# A nanobody against a DUF6966 protein

The target is a DUF6966 domain-containing protein from Enterobacteriaceae; the sequence here may be just one domain of it. The binding site is helical, formed by a stretch near the N-terminus and another much later in the chain.

Target sequence: MKSDIQVLLNKIIELLVSCNESVWSKKLIYFREQLDSDYEQALLGIRSIFAGAGSFNDLILQNNGKMLREENNALNRLQDELYSLTKAEISARNI

Starting nanobody: DVQLQASGGGSVQAGGSLRLSCVASQNIDTSFVLGWYRQVPGSQRERVALIIEDKIHYAGSVEGRFTISRDNAKNSIYLQMNNLKPEDSAVYYCRALYVREYWGQGTQVTVSS

Predicted starting complex, target first:
């Protein structure tokens, strides 16, 4: 569902912003806006950020060089949910 | 739509404590990002504390002194503020984020030297 993806993006964006991660938060804000203007392109775009080396899955949240363990655990759970829901939506729409 | 009602502000001397409350008009569960923000006139709202997926995040300036919590039975969010400093003086706003964001009306906190 579109609203479930919007909620997941909002959670991830807030987490990234709270950890001063601006590069990925800006990318996700772009996709969040695109969900309203071109939903199917947004779904394909979101799925694509999980592909390959240097992908969203490789992101490690840190503060002044120190890894943020609990924040990274939360991010990983939210990333998994976002990926799973995006794949399900793409499949349900046959795109 | 979610309506938020903030309360608990007031005047206190430095070193004192206050507890802010924010009551939501409907259930607020783990699918909401919940938080407290504060603002002094002429500045942008500053994030104070967040709850995301039951994990809590504080601004560095308040960590160890402030505690955010929630009571699902009362649809309420709290901010316990201990060891208050004059720089904590601001209007405090609660926020709930789902698909859209919802803000409380604000409650004034004034900390005197």
């Amino acid at each position: 569902m579109k609203s479930d993806i919007q909620v997941l993006l909002n959670k991830i964006i807030e987490l990234l912003v709270s950890c001063n991660e601006s590069v990925w938060s800006k990318k996700l804000i772009y996709f969040r806006e695109q969900l309203d203007s071109d939903y199917e392109q947004a779904l394909l775009g979101i799925r694509s950020i999980f592909a390959g080396a240097g992908s969203f899955n490789d992101l490690i949240l840190q503060n002044n060089g120190k890894m943020l363990r609990e924040e990274n655990n939360a991010l990983n759970r939210l990333q998994d949910e976002l990926y799973s829901l995006t794949k399900a939506e793409i499949s349900a729409r046959n795109i | 739509d979610v309506q938020l009602q903030a309360s608990g502000g007031g005047s206190v001397q430095a070193g004192g404590s206050l507890r802010l409350s924010c009551v939501a008009s409907q259930n607020i569960d783990t699918s909401f990002v919940l938080g407290w923000y504060r603002q002094v006139p002429g500045s942008q709202r500053e994030r104070v504390a967040l709850i995301i997926e039951d994990k809590i995040h504080y601004a560095g300036s308040v960590e160890g002194r402030f505690t955010i919590s929630r009571d699902n039975a009362k649809n309420s969010i709290y901010l316990q503020m201990n060891n208050l400093k004059p720089e904590d003086s601001a209007v405090y706003y609660c926020r709930a984020l789902y698909v859209r964001e919802y803000w409380g009306q604000g409650t004034q906190v004034t900390v005197s030297s």

Residues are numbered sequentially along each chain, without an antibody numbering scheme. All structures and changes in binding are computed, and no measurement confirms them. Each design modifies the running best, initially the starting nanobody, and is compared with it.

## Around the target's Glu14 and Lys11

The first design has phenylalanine in place of Leu50, a CDR2 residue that grazes the target's Glu14 and Ser18. Predicted binding is weaker, and leucine stays. The ring rests against Ser18, but a rigid aromatic may fit this polar spot less well than leucine.

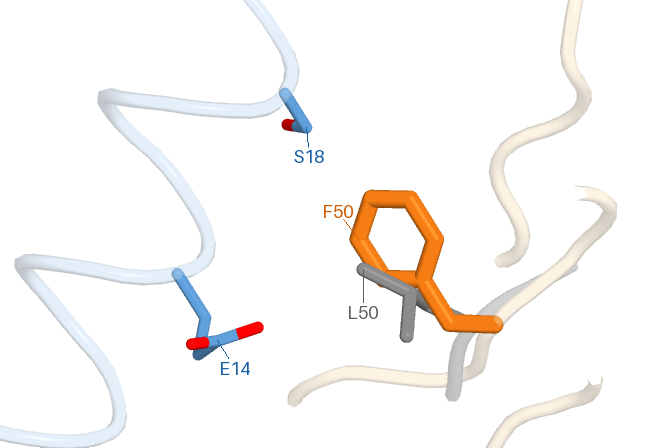
Phenylalanine in place of Leu50 near Glu14 and Ser18, with the old side chain gray, the new one orange and target residues blue. Each close-up shows one of several predicted models, with close polar atoms joined by dashes; a bond that most other predictions lack is treated as absent in the text.

Next comes histidine in place of Arg95, which reaches from CDR3 to form a salt bridge with the target's Glu14. This is predicted to destabilize the complex greatly, so arginine remains. The variant cannot be placed reliably on the target. Histidine, shorter and mostly uncharged at neutral pH, probably cannot sustain the ion pair.

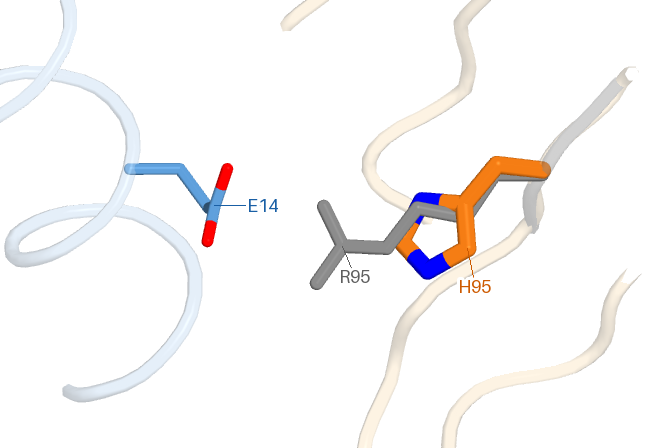
Histidine in place of Arg95 near Glu14, with the variant overlaid on the earlier pose.

In CDR1, tyrosine goes in place of Thr30, which makes a backbone hydrogen bond with the target's Lys11. Predicted binding hardly changes, and threonine is retained. Tyrosine only brushes Lys11, suggesting that the lost bond contributes little.

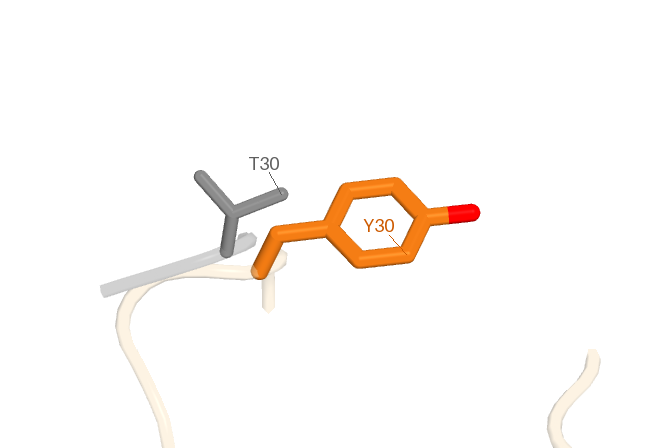
Tyrosine in place of Thr30, with no target residue near enough to draw.

## Across the site, from Glu71 to Val7

One design combines glycine in place of Ser31 with lysine in place of His57. Ser31 skims the target's Val7 and Lys11, while His57, in CDR2, lies against Glu71 and hydrogen-bonds to it. Predicted binding is stronger, and both substitutions enter the running best. Gly31 remains peripheral, whereas Lys57 forms a salt bridge with Glu71 and contacts Ser18. Charge pairing is a plausible cause, though this design alone cannot separate the substitutions.

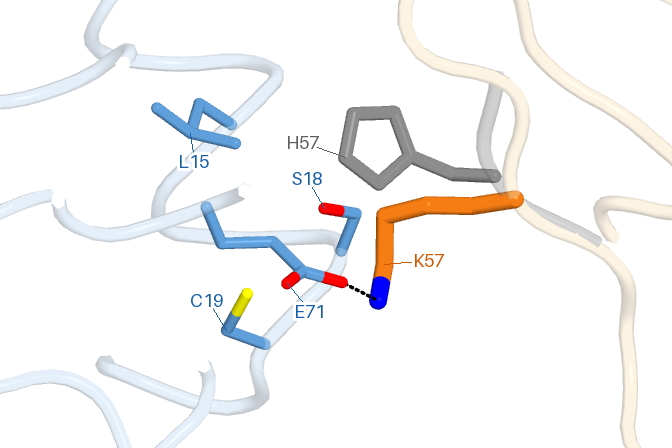
Lysine in place of His57, with the target's Leu15, Ser18, Cys19 and Glu71.

Another pairs arginine in place of Leu50 with tyrosine in place of Arg95, changing both the light contact with the target's Glu14 and Ser18 and the salt bridge to Glu14. Predicted binding is far weaker, and neither is kept. No trustworthy binding arrangement emerges. The blame cannot be divided, but a positive charge at 50 apparently does not replace the one at 95.

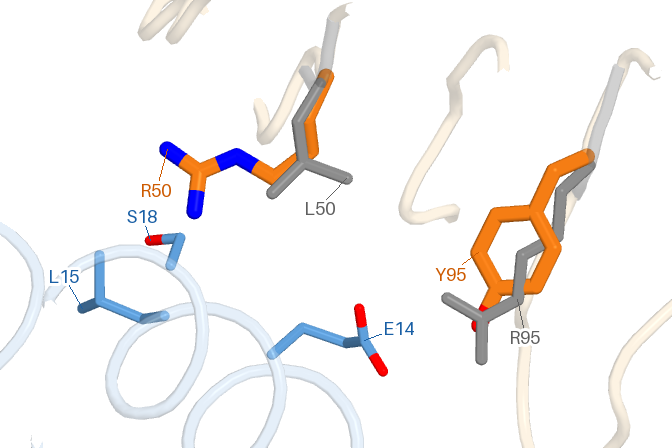
Arginine in place of Leu50 and tyrosine in place of Arg95, overlaid on the earlier pose near Glu14, Leu15 and Ser18.

Back in CDR3, threonine stands in place of Tyr98, which lies against the target's Val7 and makes a backbone hydrogen bond with Asn10. The predicted destabilization is large, so tyrosine stays. Threonine preserves the hydrogen bond but loses Val7, suggesting that covering this hydrophobic side chain matters.

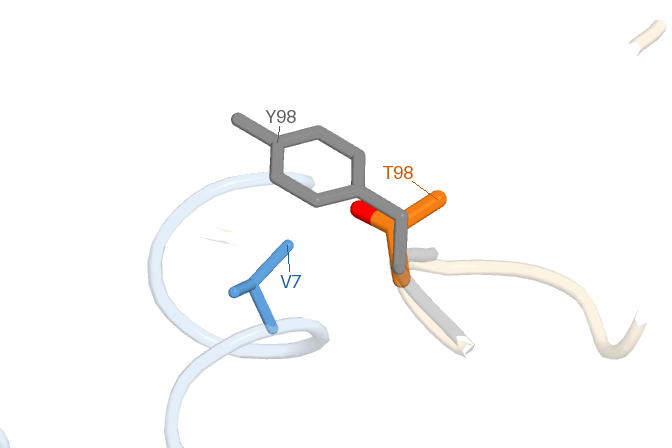
Threonine in place of Tyr98, beside the target's Val7.

## CDR2 and CDR1 near Lys11 and Glu70

CDR2 receives aspartate in place of Glu53, which forms a salt bridge with the target's Lys11 and touches Leu78. The substitution is predicted to stabilize the complex and joins the running best. Asp53 keeps the bridge and nestles against Lys11 instead of Leu78. The binder's Ile52 now also meets Lys11, and its Asp54 pairs with the target's Arg77. The shorter acid may let the loop settle closer.

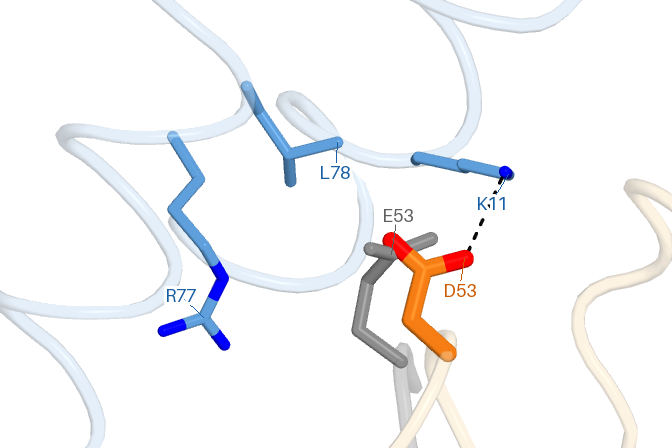
Aspartate in place of Glu53, with the target's Lys11, Arg77 and Leu78.

Serine in place of Gly31 restores the original residue where glycine skims the target's Val7 and Lys11. Predicted binding is essentially unchanged, and glycine remains. Serine makes the same faint contacts, which points to Lys57 as the source of the earlier paired gain.

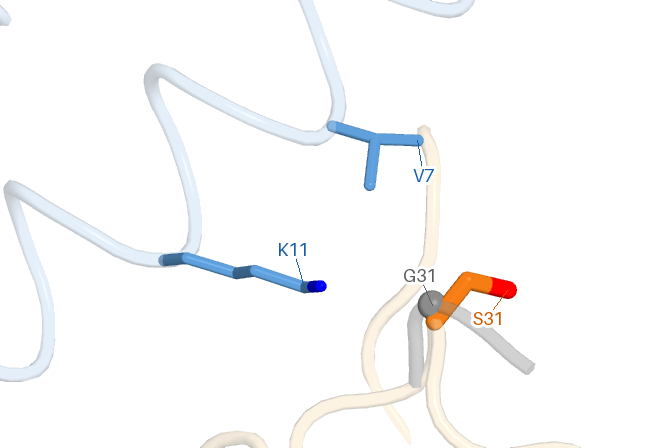
Serine in place of Gly31, near the target's Val7 and Lys11.

The next design has leucine in place of Lys55, a CDR2 residue that lies along the target's Glu70 and Glu71 and forms salt bridges with them. Predicted binding strengthens, and leucine is carried forward. It still contacts both glutamates and also reaches Ala74. Exposed salt bridges often yield little because their charges must shed water, so covering alanine and the glutamates' carbon stems may be worth more here.

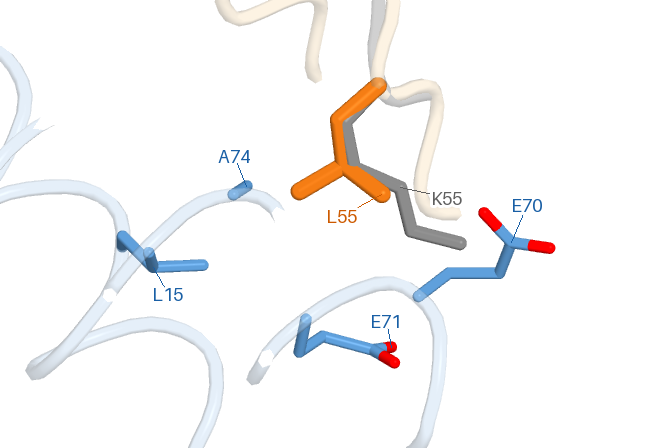
Leucine in place of Lys55, with the target's Leu15, Glu70, Glu71 and Ala74.

## CDR3 and the contacts from Ser3 to Glu71

Valine in place of Arg95 comes with alanine in place of Val99. Arg95 pairs with the target's Glu14, while Val99 touches Ser3 and Gln6 and makes a backbone hydrogen bond with Asn10. Predicted binding falls sharply, and both are discarded. Val95 has no lasting target contact, although the binder's Tyr37 gains a hydrogen bond to Glu14. Ala99 loses only Gln6. The missing salt bridge is the likelier cause, though alanine may contribute.

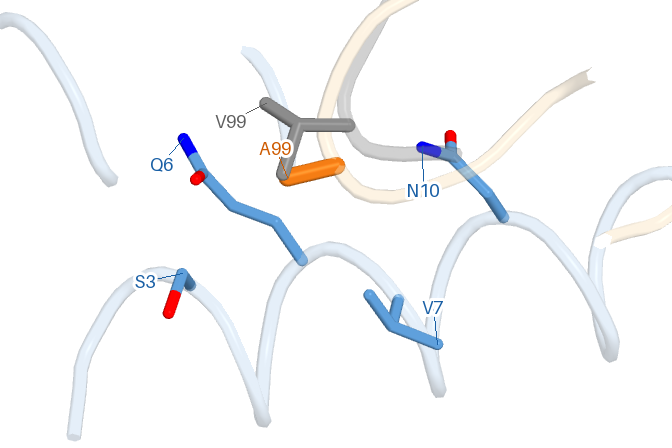
Alanine in place of Val99, with the target's Ser3, Gln6, Val7 and Asn10.

Glutamine in place of that same Val99 is then combined with glycine in place of Lys57, which touches the target's Ser18 and pairs with Glu71. Together they are predicted to destabilize the complex greatly, leaving the running best as it is. Gln99 retains the Ser3 and Asn10 contacts and hydrogen-bonds to Gln6, while Gly57 loses hold of the target. Removing lysine probably costs most, but neither substitution is tested alone.

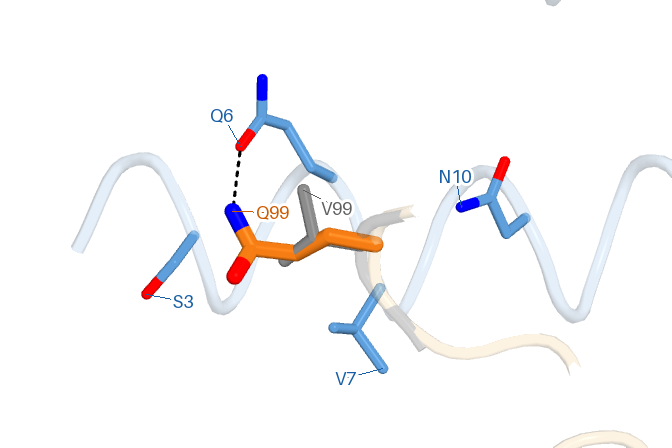
Glutamine in place of Val99, with the target's Ser3, Gln6, Val7 and Asn10.

## The surface along Lys11 and Glu14

Alanine in place of Val33 accompanies glutamate in place of Asp53. Val33, in CDR1, rests on the target's Lys11 and Glu14, and Asp53 sits against Lys11 in a salt bridge. Predicted binding is weaker, so neither is adopted. Ala33 scarcely reaches Lys11, and Glu53 keeps the bridge without the close packing. Both may loosen the fit, consistent with the earlier preference for aspartate.

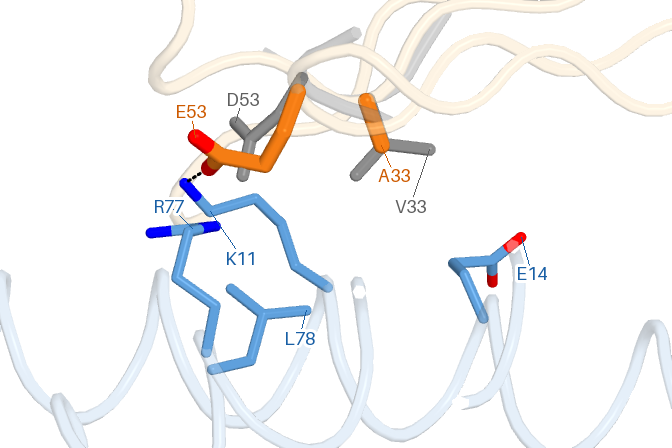
Alanine in place of Val33 and glutamate in place of Asp53, with the target's Lys11, Glu14, Arg77 and Leu78.

Glycine goes in place of Thr30, which by now only brushes the target's Lys11. Predicted binding is about the same, and threonine stays. Gly30 makes no persistent contact, and the bridge from the binder's Asp54 to Arg77 disappears, so neither interaction seems essential.

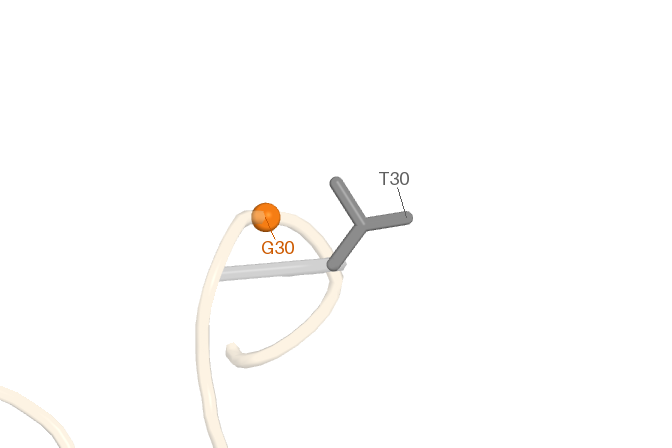
Glycine in place of Thr30, with no target residue within drawing range.

Threonine in place of Gly31 is paired with glycine in place of Leu50. The old residues lightly touch the target, Gly31 at Val7 and Lys11, and Leu50 at Glu14 and Ser18. The pair is predicted to destabilize the complex and is dropped. Thr31 stays peripheral and the binder's Thr30 regains its backbone bond with Lys11, but Gly50 loses contact and Lys57 no longer lies against Glu71. Leucine may help support neighboring side chains, although threonine's share is unknown.

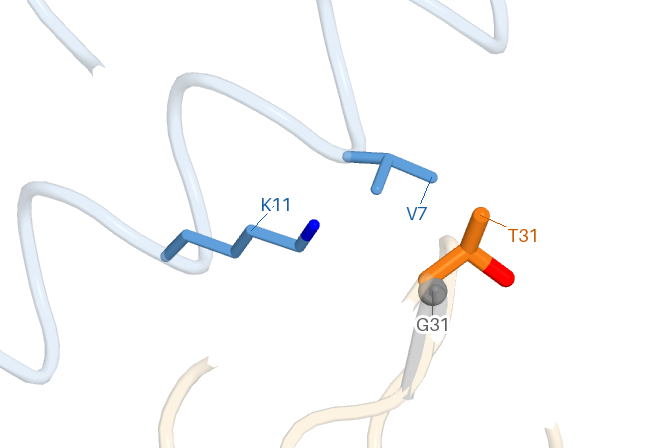
Threonine in place of Gly31, near the target's Val7 and Lys11.

Lysine in place of Arg95 again alters the partner of the target's Glu14. Predicted binding holds roughly steady, and arginine is retained. Lysine forms the same salt bridge, suggesting that this position needs a positive charge with enough reach.

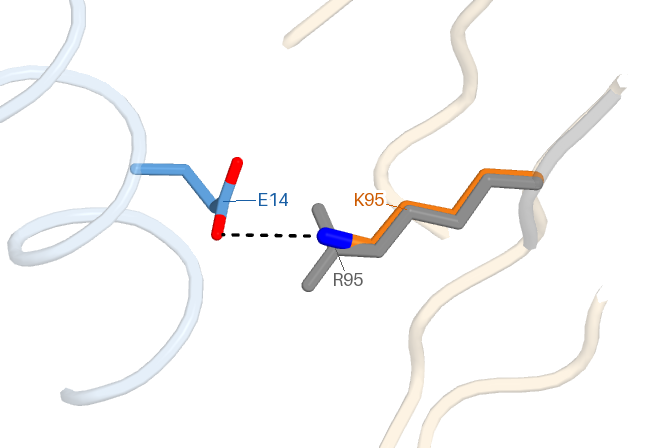
Lysine in place of Arg95, beside the target's Glu14.

Asparagine goes in place of Val33, which rests on the target's Lys11 and Glu14. Predicted binding weakens, and valine stays. Asn33 keeps those contacts and adds a hydrogen bond to the backbone of Asn10, so the contacts alone do not explain the loss. Partly burying a polar amide may cost more than the bond returns.

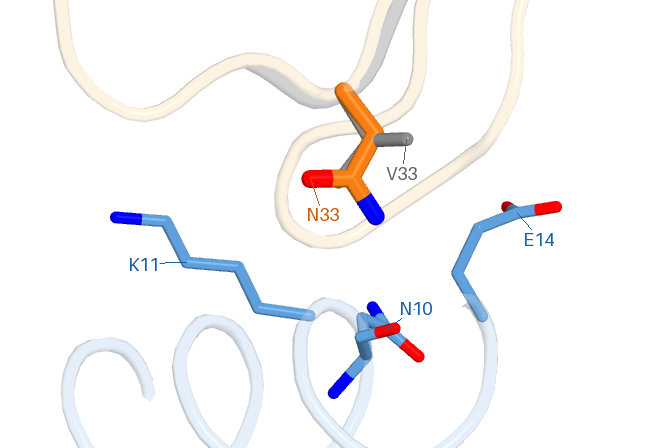
Asparagine in place of Val33, with the target's Asn10, Lys11 and Glu14.

## The whole interface

The best design overall carries Gly31, Asp53, Leu55 and Lys57. Its interface is modelled with confidence, and its predicted binding is far stronger than the starting nanobody's.

Final sequence: DVQLQASGGGSVQAGGSLRLSCVASQNIDTGFVLGWYRQVPGSQRERVALIIDDLIKYAGSVEGRFTISRDNAKNSIYLQMNNLKPEDSAVYYCRALYVREYWGQGTQVTVSS

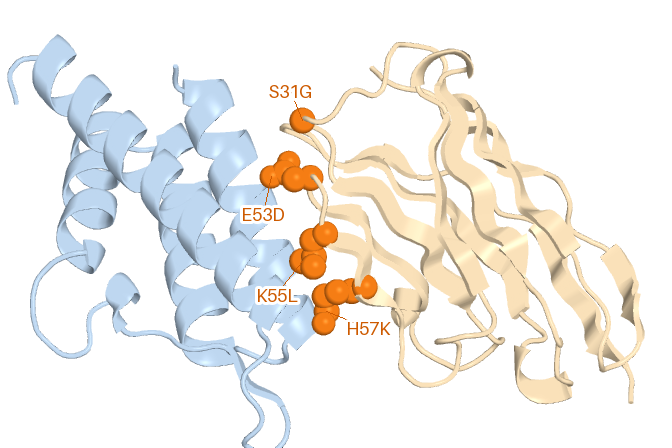
The final complex, with the target pale blue, the binder pale orange and side chains that differ from the start as orange spheres.

The predictions favor long, positive side chains facing the target's acids: arginine or lysine at binder position 95 for Glu14, and lysine at 57 for Glu71. Opposite the target's Lys11, they prefer the short acid aspartate at 53. They also favor hydrophobic cover, with tyrosine at 98 over Val7, valine at 33 against Lys11 and Glu14, and leucine at 55 reaching Ala74, even at the expense of salt bridges.

Binder position 30 appears tolerant, and 31 accepts glycine or serine. The predictions argue against removing the charge at 95, cutting away the side chain at 57, shrinking Tyr98, making position 33 polar, or exchanging Leu50 for a bulky aromatic.